Student: This site on a DUF4142 domain-containing protein is largely helical and mixes hydrophobic side chains with amides and positive charges. How can a nanobody cover the greasy parts while satisfying the polar ones?

The target: MKYKLHLFSAFLISIGFYACSGSGKNASADSTAQNASTKQPMDTADTRLANDLSLFCTNQVNEAQLATTKASTQKVKEFAKQAIELYNGLNKNLNHVSEDYAVKLPAAATPAITESLQKLSAVKGASFDHAYLLQTLKQHNAMIREYNAAKNIQCIPLKMFVGSNQAAIIKQAYAISALKDETP

The starting nanobody: QVQLQESGGGLVQPGGSLRLSCAASGFTFSLYAMSWVRQAPEKGLEWVSTINHDGSKTYYKDSVKGRFTVSRDNAKNTLYLQMNSLKPEDAAQYYCARDLNVGDDVDIDDLDLRGQGTQVTVSS

Computed backbone of the complex, before any changes:
Amino acid sequence: MKYKLHLFSAFLISIGFYACSGSGKNASADSTAQNASTKQPMDTADTRLANDLSLFCTNQVNEAQLATTKASTQKVKEFAKQAIELYNGLNKNLNHVSEDYAVKLPAAATPAITESLQKLSAVKGASFDHAYLLQTLKQHNAMIREYNAAKNIQCIPLKMFVGSNQAAIIKQAYAISALKDETP
Amino acid sequence: QVQLQESGGGLVQPGGSLRLSCAASGFTFSLYAMSWVRQAPEKGLEWVSTINHDGSKTYYKDSVKGRFTVSRDNAKNTLYLQMNSLKPEDAAQYYCARDLNVGDDVDIDDLDLRGQGTQVTVSS
Repeated sequence: MKYKLHLFSAFLISIGFYACSGSGKNASADSTAQNASTKQPMDTADTRLANDLSLFCTNQVNEAQLATTKASTQKVKEFAKQAIELYNGLNKNLNHVSEDYAVKLPAAATPAITESLQKLSAVKGASFDHAYLLQTLKQHNAMIREYNAAKNIQCIPLKMFVGSNQAAIIKQAYAISALKDETP
Repeated sequence: QVQLQESGGGLVQPGGSLRLSCAASGFTFSLYAMSWVRQAPEKGLEWVSTINHDGSKTYYKDSVKGRFTVSRDNAKNTLYLQMNSLKPEDAAQYYCARDLNVGDDVDIDDLDLRGQGTQVTVSS
């Protein structure tokens, strides 16, 4: 099981950079020259949801990485390390969901993520911990609202991903809220 | 699909009691805080009460404190509102709603309203 998933991920990463590059010759050749391609179109609303989920996971990892170095309390540093593991795992699973579709998920920080990180990195001293937890809680609540607004997910793998991972995002939000309330 | 179905409304005299129920389906009920809101004719929606996801904390509008009790049964996916000492100003259509925010004060604009509500009428 674990070896199969690792091997599968490694093969898909090595082979699958067709999907990561819209201008990649292999991905372009599949979409233009081969109508028998396994790449399926993804409806616009599903594409937006998948992109927003990928950006959310990336943003949580990047903000938590900043917190591992800038947080003033060990509790917040340890929480940030657990958040990195959680959202790296979710983002990896989301990439698997999108592999069979003609969709390009963000692979790196966007201007919006960079702006979010700059806002946090400007917070000095002990105020960082509360600011980090408050910002991440707001981002979780926005994602929870987007999940619940997504009534007509057409991509079945995406629908299953949302259904199976909703509880993890909500439970993380409860953990953030509890730690924020302990953090002056 | 997410469904919320309110029941238990009716006609009662001032000082009387009613128990409202809200049956939930299509989502994991125990993950969400739940609220009761009400709407009287010619008025906007008014928040009444909130209970957190595990039932350990309850919150009430000042005008209903001591008279109303919110509760939930997560095994039955059901939210309740026990209303005692009812007043004419409590007459309204009552709705249950999911609270989609974690850790914030209740904002009526963030509540997920799905049902048709149940009418509470208080008349002498």

Tutor: We can compare each trial's swaps with the current lead. All structures and binding changes here are computed predictions, unconfirmed by measurement.

Student: Is the nanobody with Y32T and L100D a stronger binder?

Tutor: No, it's predicted to be far weaker. In CDR1, Tyr32 hydrogen-bonds to target Asn148 and Gln166 and rests on Ile170, while CDR3's Leu100 lies against target Asn148. The variant has no reliable placement, perhaps because smaller, polar side chains cannot cover that surface.

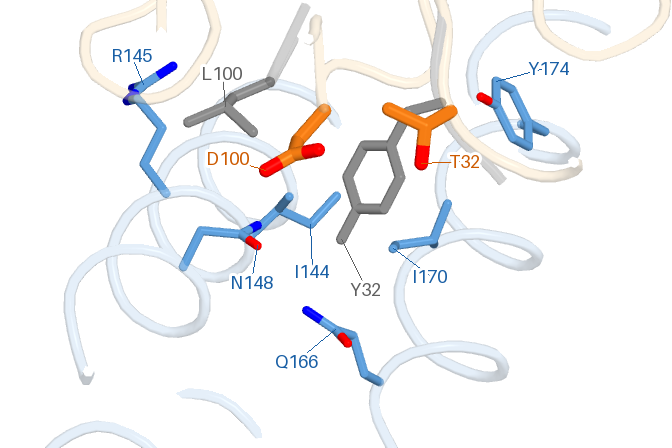
L100D and Y32T on the earlier pose near target Asn148 and Ile170, with old side chains gray, new ones orange and target residues blue. Only one of the repeated predictions is pictured each time, with dashes for its possible hydrogen bonds; the discussion ignores those that don't recur across predictions.

Student: Should L100V with V102I count as a gain of binding?

Tutor: No, a large loss is predicted. Val102 sits against target Leu137, Ala173 and Tyr174, its backbone bonded to Asn141. Both swaps stay hydrophobic, yet no convincing complex emerges, suggesting that shape matters.

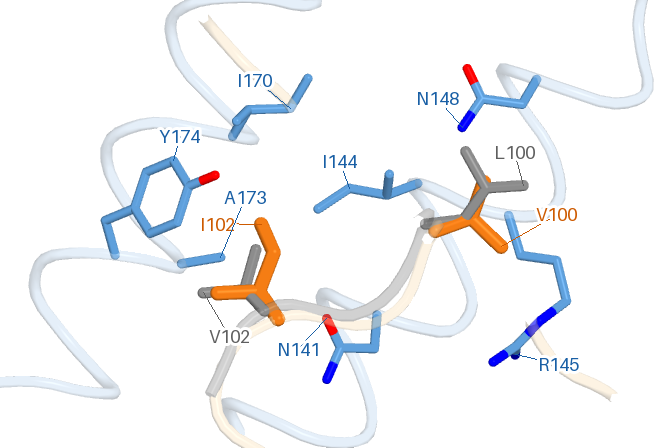
V102I and L100V near target Asn148, Ala173 and Tyr174.

Student: Should L31M with Y32L enhance or reduce affinity?

Tutor: It's expected to reduce it sharply. Leu31 contacts target Ala167, Ile170 and Lys171. Methionine lacks its branching, and leucine lacks Tyr32's ring and hydroxyl, which may be why the docking becomes uncertain.

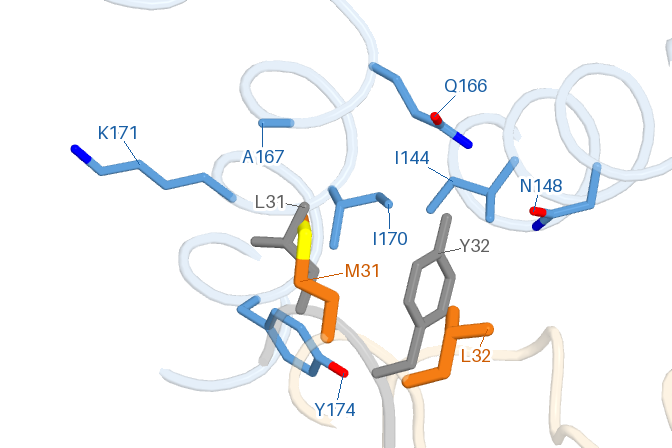
L31M and Y32L near target Gln166, Ala167 and Ile170.

Student: Do H53N, S56T and L100P leave binding better or worse?

Tutor: Far worse in the prediction, with no dependable pose. In CDR2, His53 leans on target Tyr174, while Ser56 has no lasting partner. Losing the ring or constraining CDR3 with proline could each hurt.

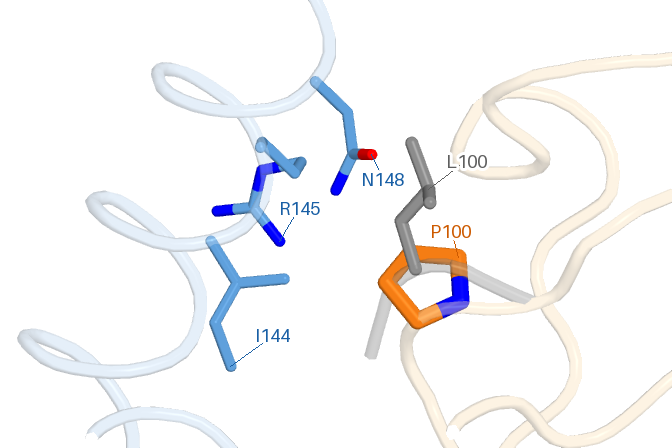
L100P on the earlier pose, near target Arg145 and Asn148.

Student: Do L31F and V102Q make a stronger binder?

Tutor: No, a much weaker one is predicted. The new contacts are unresolved, but phenylalanine may crowd target Ala167, and glutamine brings a longer, polar side chain to valine's hydrophobic patch.

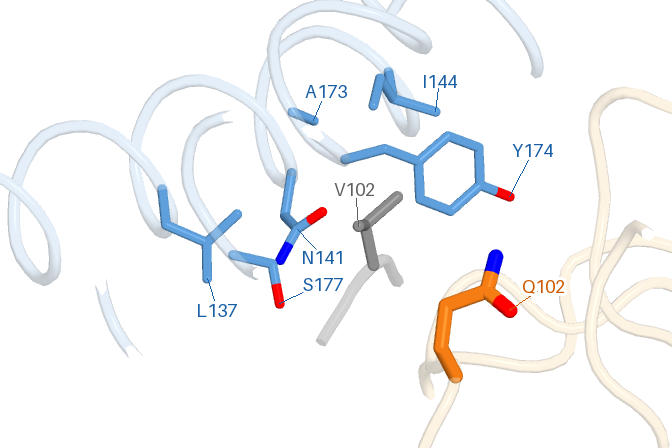
V102Q on the earlier pose, near target Leu137, Ala173 and Tyr174.

Student: Does K57Y with N101V gain binding?

Tutor: No, it loses predicted binding and cannot be placed reliably. Lys57 has no regular partner, whereas Asn101 touches target Asn141 and hydrogen-bonds to Arg145. Valine's side chain cannot make that bond, though either swap could be responsible.

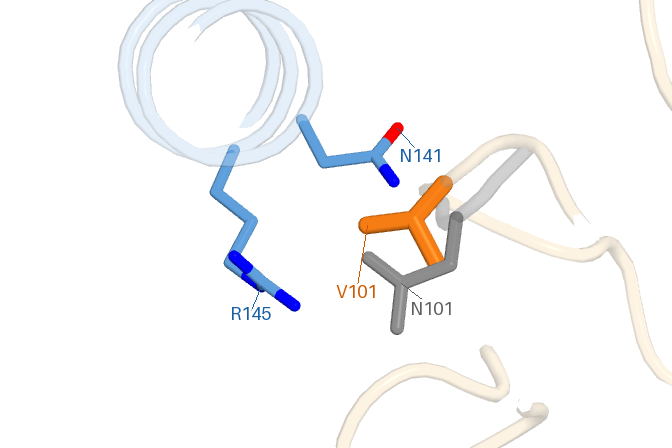
N101V beside target Asn141 and Arg145.

Student: Is D104E with D110E affinity-enhancing or reducing?

Tutor: Enhancing is the expectation, and it becomes the current lead. Asp104 has no stable contact, and Asp110 only grazes target Arg145. Glu104 now hydrogen-bonds to target Asn141, and Glu110 forms a salt bridge with Arg145. An extra methylene plausibly helps each carboxylate reach, though their contributions aren't separated.

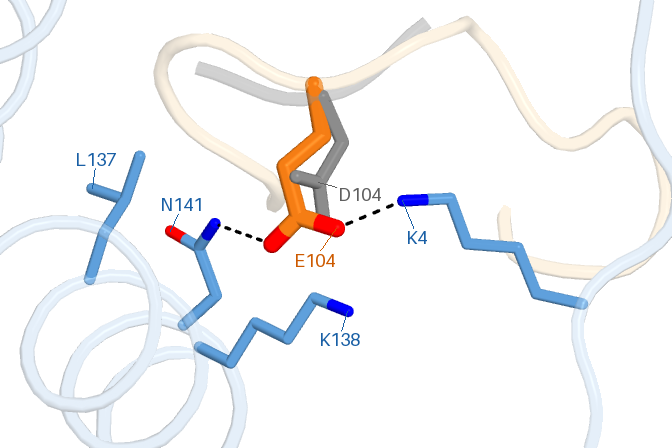
D104E near target Lys138 and Asn141, with the old binder laid onto the new pose.

Student: With both glutamates carried forward, is binding better or worse after L31H, Y32D and L100K?

Tutor: Much worse, as modelled, with no trustworthy pose. Leu31 and Tyr32 cover target Ile170, and Leu100 meets target Arg145 and Asn148. Polar replacements probably sacrifice that packing, and lysine may repel the arginine.

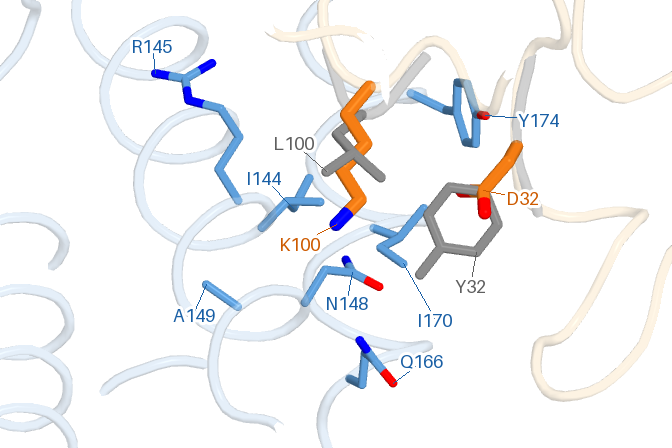
L100K and Y32D on the earlier pose, near target Arg145, Asn148 and Ile170.

Student: Is the G103R, I108L, E110D variant stronger?

Tutor: No, it's predicted to be far weaker, its placement unclear. Gly103 skims target Leu137, Ser177 and Lys180, where arginine may not fit. Ile108 has no consistent contact, and E110D shortens the acid bridging to target Arg145.

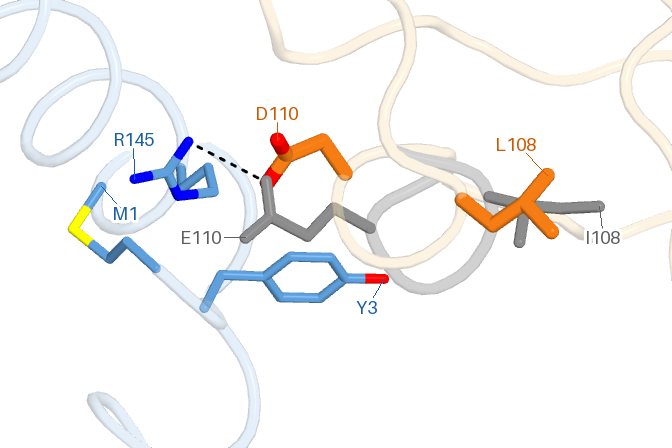
E110D and I108L with target Met1, Tyr3 and Arg145.

Student: Would N101T, E104D and E110D count as a gain?

Tutor: No, a computed loss. Thr101 packs without hydrogen-bonding to target Arg145, though Asp110 keeps the salt bridge. Asp104 loses the bond to target Asn141 and nears the like-charged Asp181. The binder shifts, gaining a bridge from Lys57 to that aspartate, but parting Leu31 from target Ile170 and Arg98 from target Asn148.

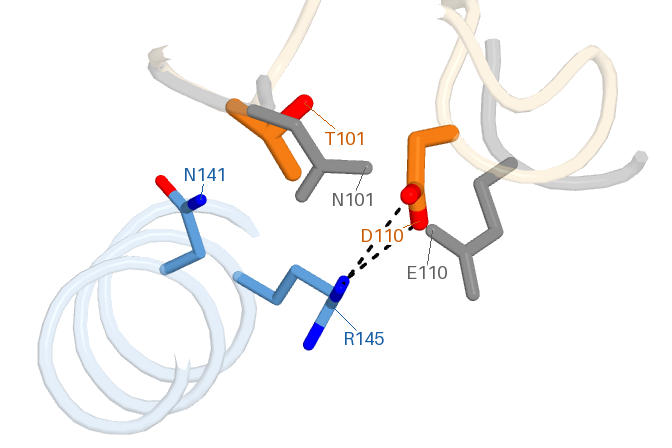
N101T and E110D beside target Asn141 and Arg145.

Student: Should L31G, N101V and D107F raise or lower affinity?

Tutor: They're expected to lower it greatly, leaving no credible pose. Glycine removes Leu31's side chain from target Ala167 and Ile170, a plausible cost. But Asn101's amide also goes, as does Asp107, which brushes target Met1.

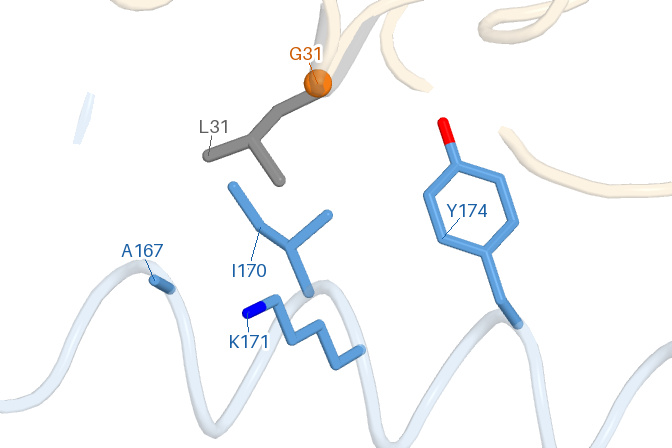
L31G on the earlier pose, near target Ala167 and Ile170.

Student: Is binding better or worse with E104W and D105E?

Tutor: Worse, by prediction. Trp104 gives up the hydrogen bond to target Asn141 and finds no replacement, while neither acid at binder position 105 engages. The pose moves, and a new bridge from Lys57 to target Asp181 apparently fails to compensate.

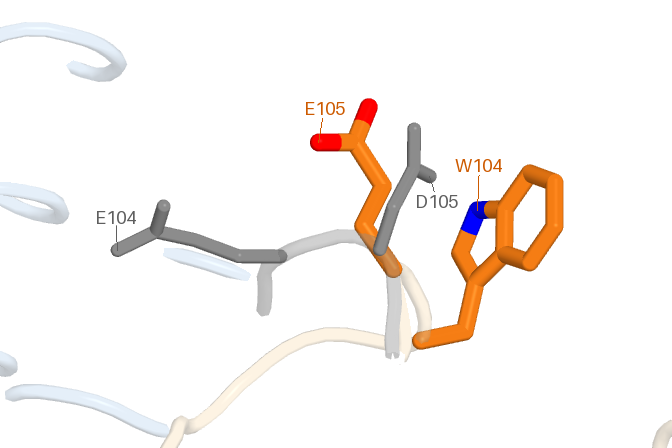
E104W and D105E, with the old binder laid onto the new pose.

Student: Does D99V with N101T bind more strongly?

Tutor: No, it's predicted to bind about as well, so the current lead stays. Neither Asp99 nor Val99 holds a target contact. Thr101 still touches target Asn141 but drops the bond to Arg145, suggesting that bond is dispensable.

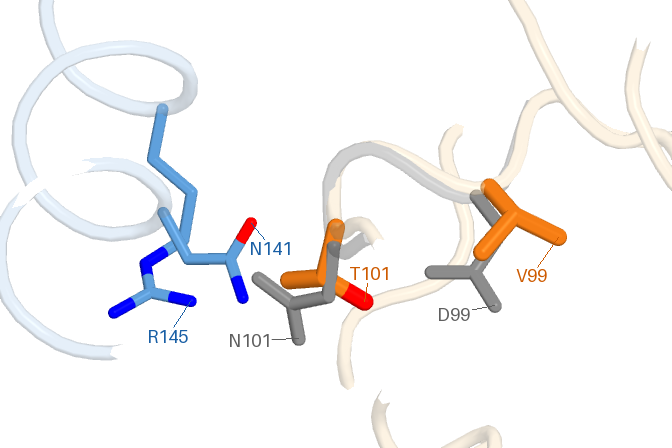
N101T and D99V with target Asn141 and Arg145.

Student: Do Y32T, K57G and V102E gain binding?

Tutor: No, they lose heavily in the prediction, with no settled pose. Lys57 has no steady partner, so likelier causes are taking Tyr32's ring off target Ile170 and putting a charge against target Ala173 and Tyr174.

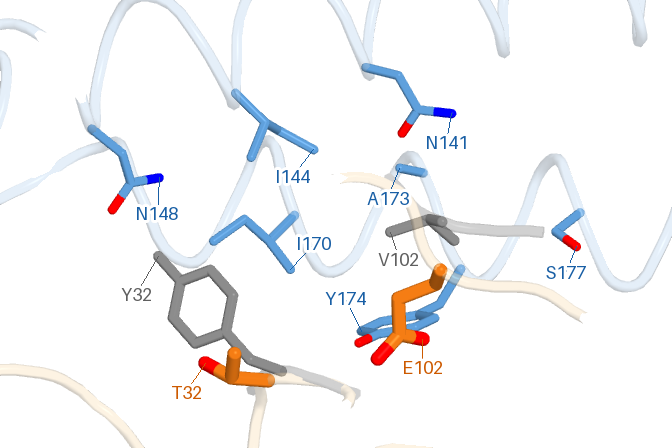
V102E and Y32T on the earlier pose, near target Ile170, Ala173 and Tyr174.

Student: Are L100P, N101V and D107K enhancing or reducing?

Tutor: They're expected to reduce affinity. Pro100 only skims target Ile144 and Asn148, Val101 packs without asparagine's hydrogen bond, and Lys107 finds no partner. The binder shifts, adding some packing but separating Arg98 from target Asn148 and Val102 from target Leu137.

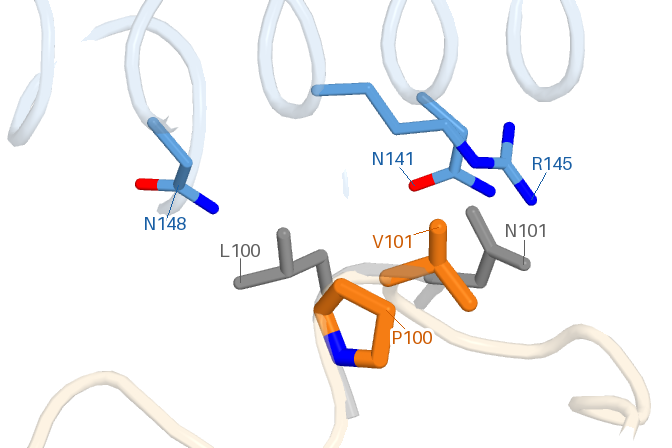
L100P and N101V near target Asn141, Arg145 and Asn148.

Student: Does V102M with E104N bind better or worse?

Tutor: Far worse, as computed, and its position is uncertain. Methionine may be too long for valine's place against target Ala173 and Tyr174, and asparagine too short to reach target Asn141.

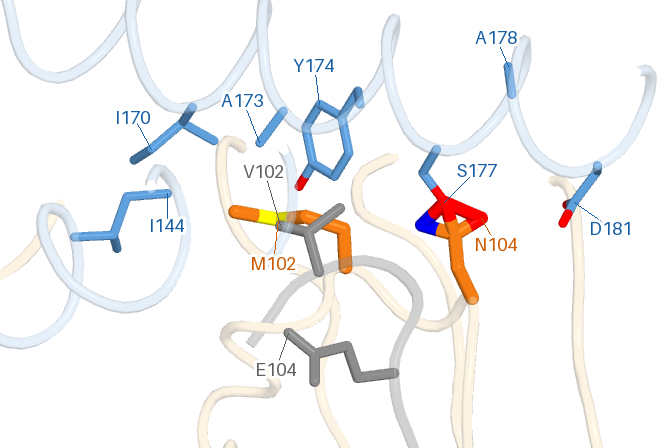
V102M and E104N with target Ala173, Tyr174 and Asp181.

Student: Is the Y32W, A33R, D99V variant a stronger binder?

Tutor: Yes, it's predicted to be stronger and becomes the current lead. Trp32 trades tyrosine's hydrogen bond to target Asn148 for broader packing across Ile144, Gln166 and Ile170. Arg33, like alanine, only grazes target Tyr174, and Val99 stays unengaged. Leu31 moves from target Ile170 to Lys171, Asn101 loses its bond to target Arg145, and Val102 leaves target Leu137. The larger ring is a plausible explanation, but no trial isolates it.

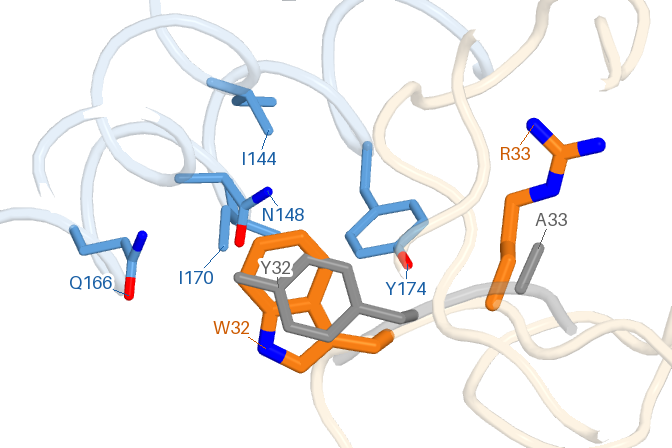
Y32W and A33R near target Ile144, Gln166, Ile170 and Tyr174.

Student: Which design is best overall?

Tutor: The one carrying Y32W, A33R, D99V, D104E and D110E. Its predicted binding is far better than the start's, with moderate confidence in the modelled interface.

Its sequence: QVQLQESGGGLVQPGGSLRLSCAASGFTFSLWRMSWVRQAPEKGLEWVSTINHDGSKTYYKDSVKGRFTVSRDNAKNTLYLQMNSLKPEDAAQYYCARVLNVGEDVDIDELDLRGQGTQVTVSS

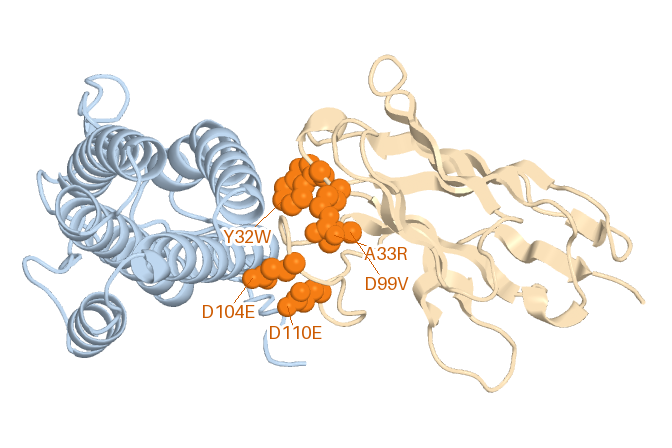
The final complex, with the target pale blue, the binder pale orange and side chains changed from the start as orange spheres.

Student: What does this target want from a binder?

Tutor: The predictions favor closely fitted hydrophobic packing: Leu31 against target Ala167 and Lys171, a large aromatic at binder position 32 over target Ile144 and Ile170, Leu100 on target Asn148, and compact Val102 against target Ala173 and Tyr174, a ring His53 also touches. They favor long polar side chains alongside, with Arg98 reaching target Asn148, Glu104 target Asn141, and Glu110 target Arg145.

They disfavor shrinking or charging the hydrophobic residues, proline at binder position 100, and enlarging Val102. Since every trial combines swaps, these preferences for individual positions remain inferences.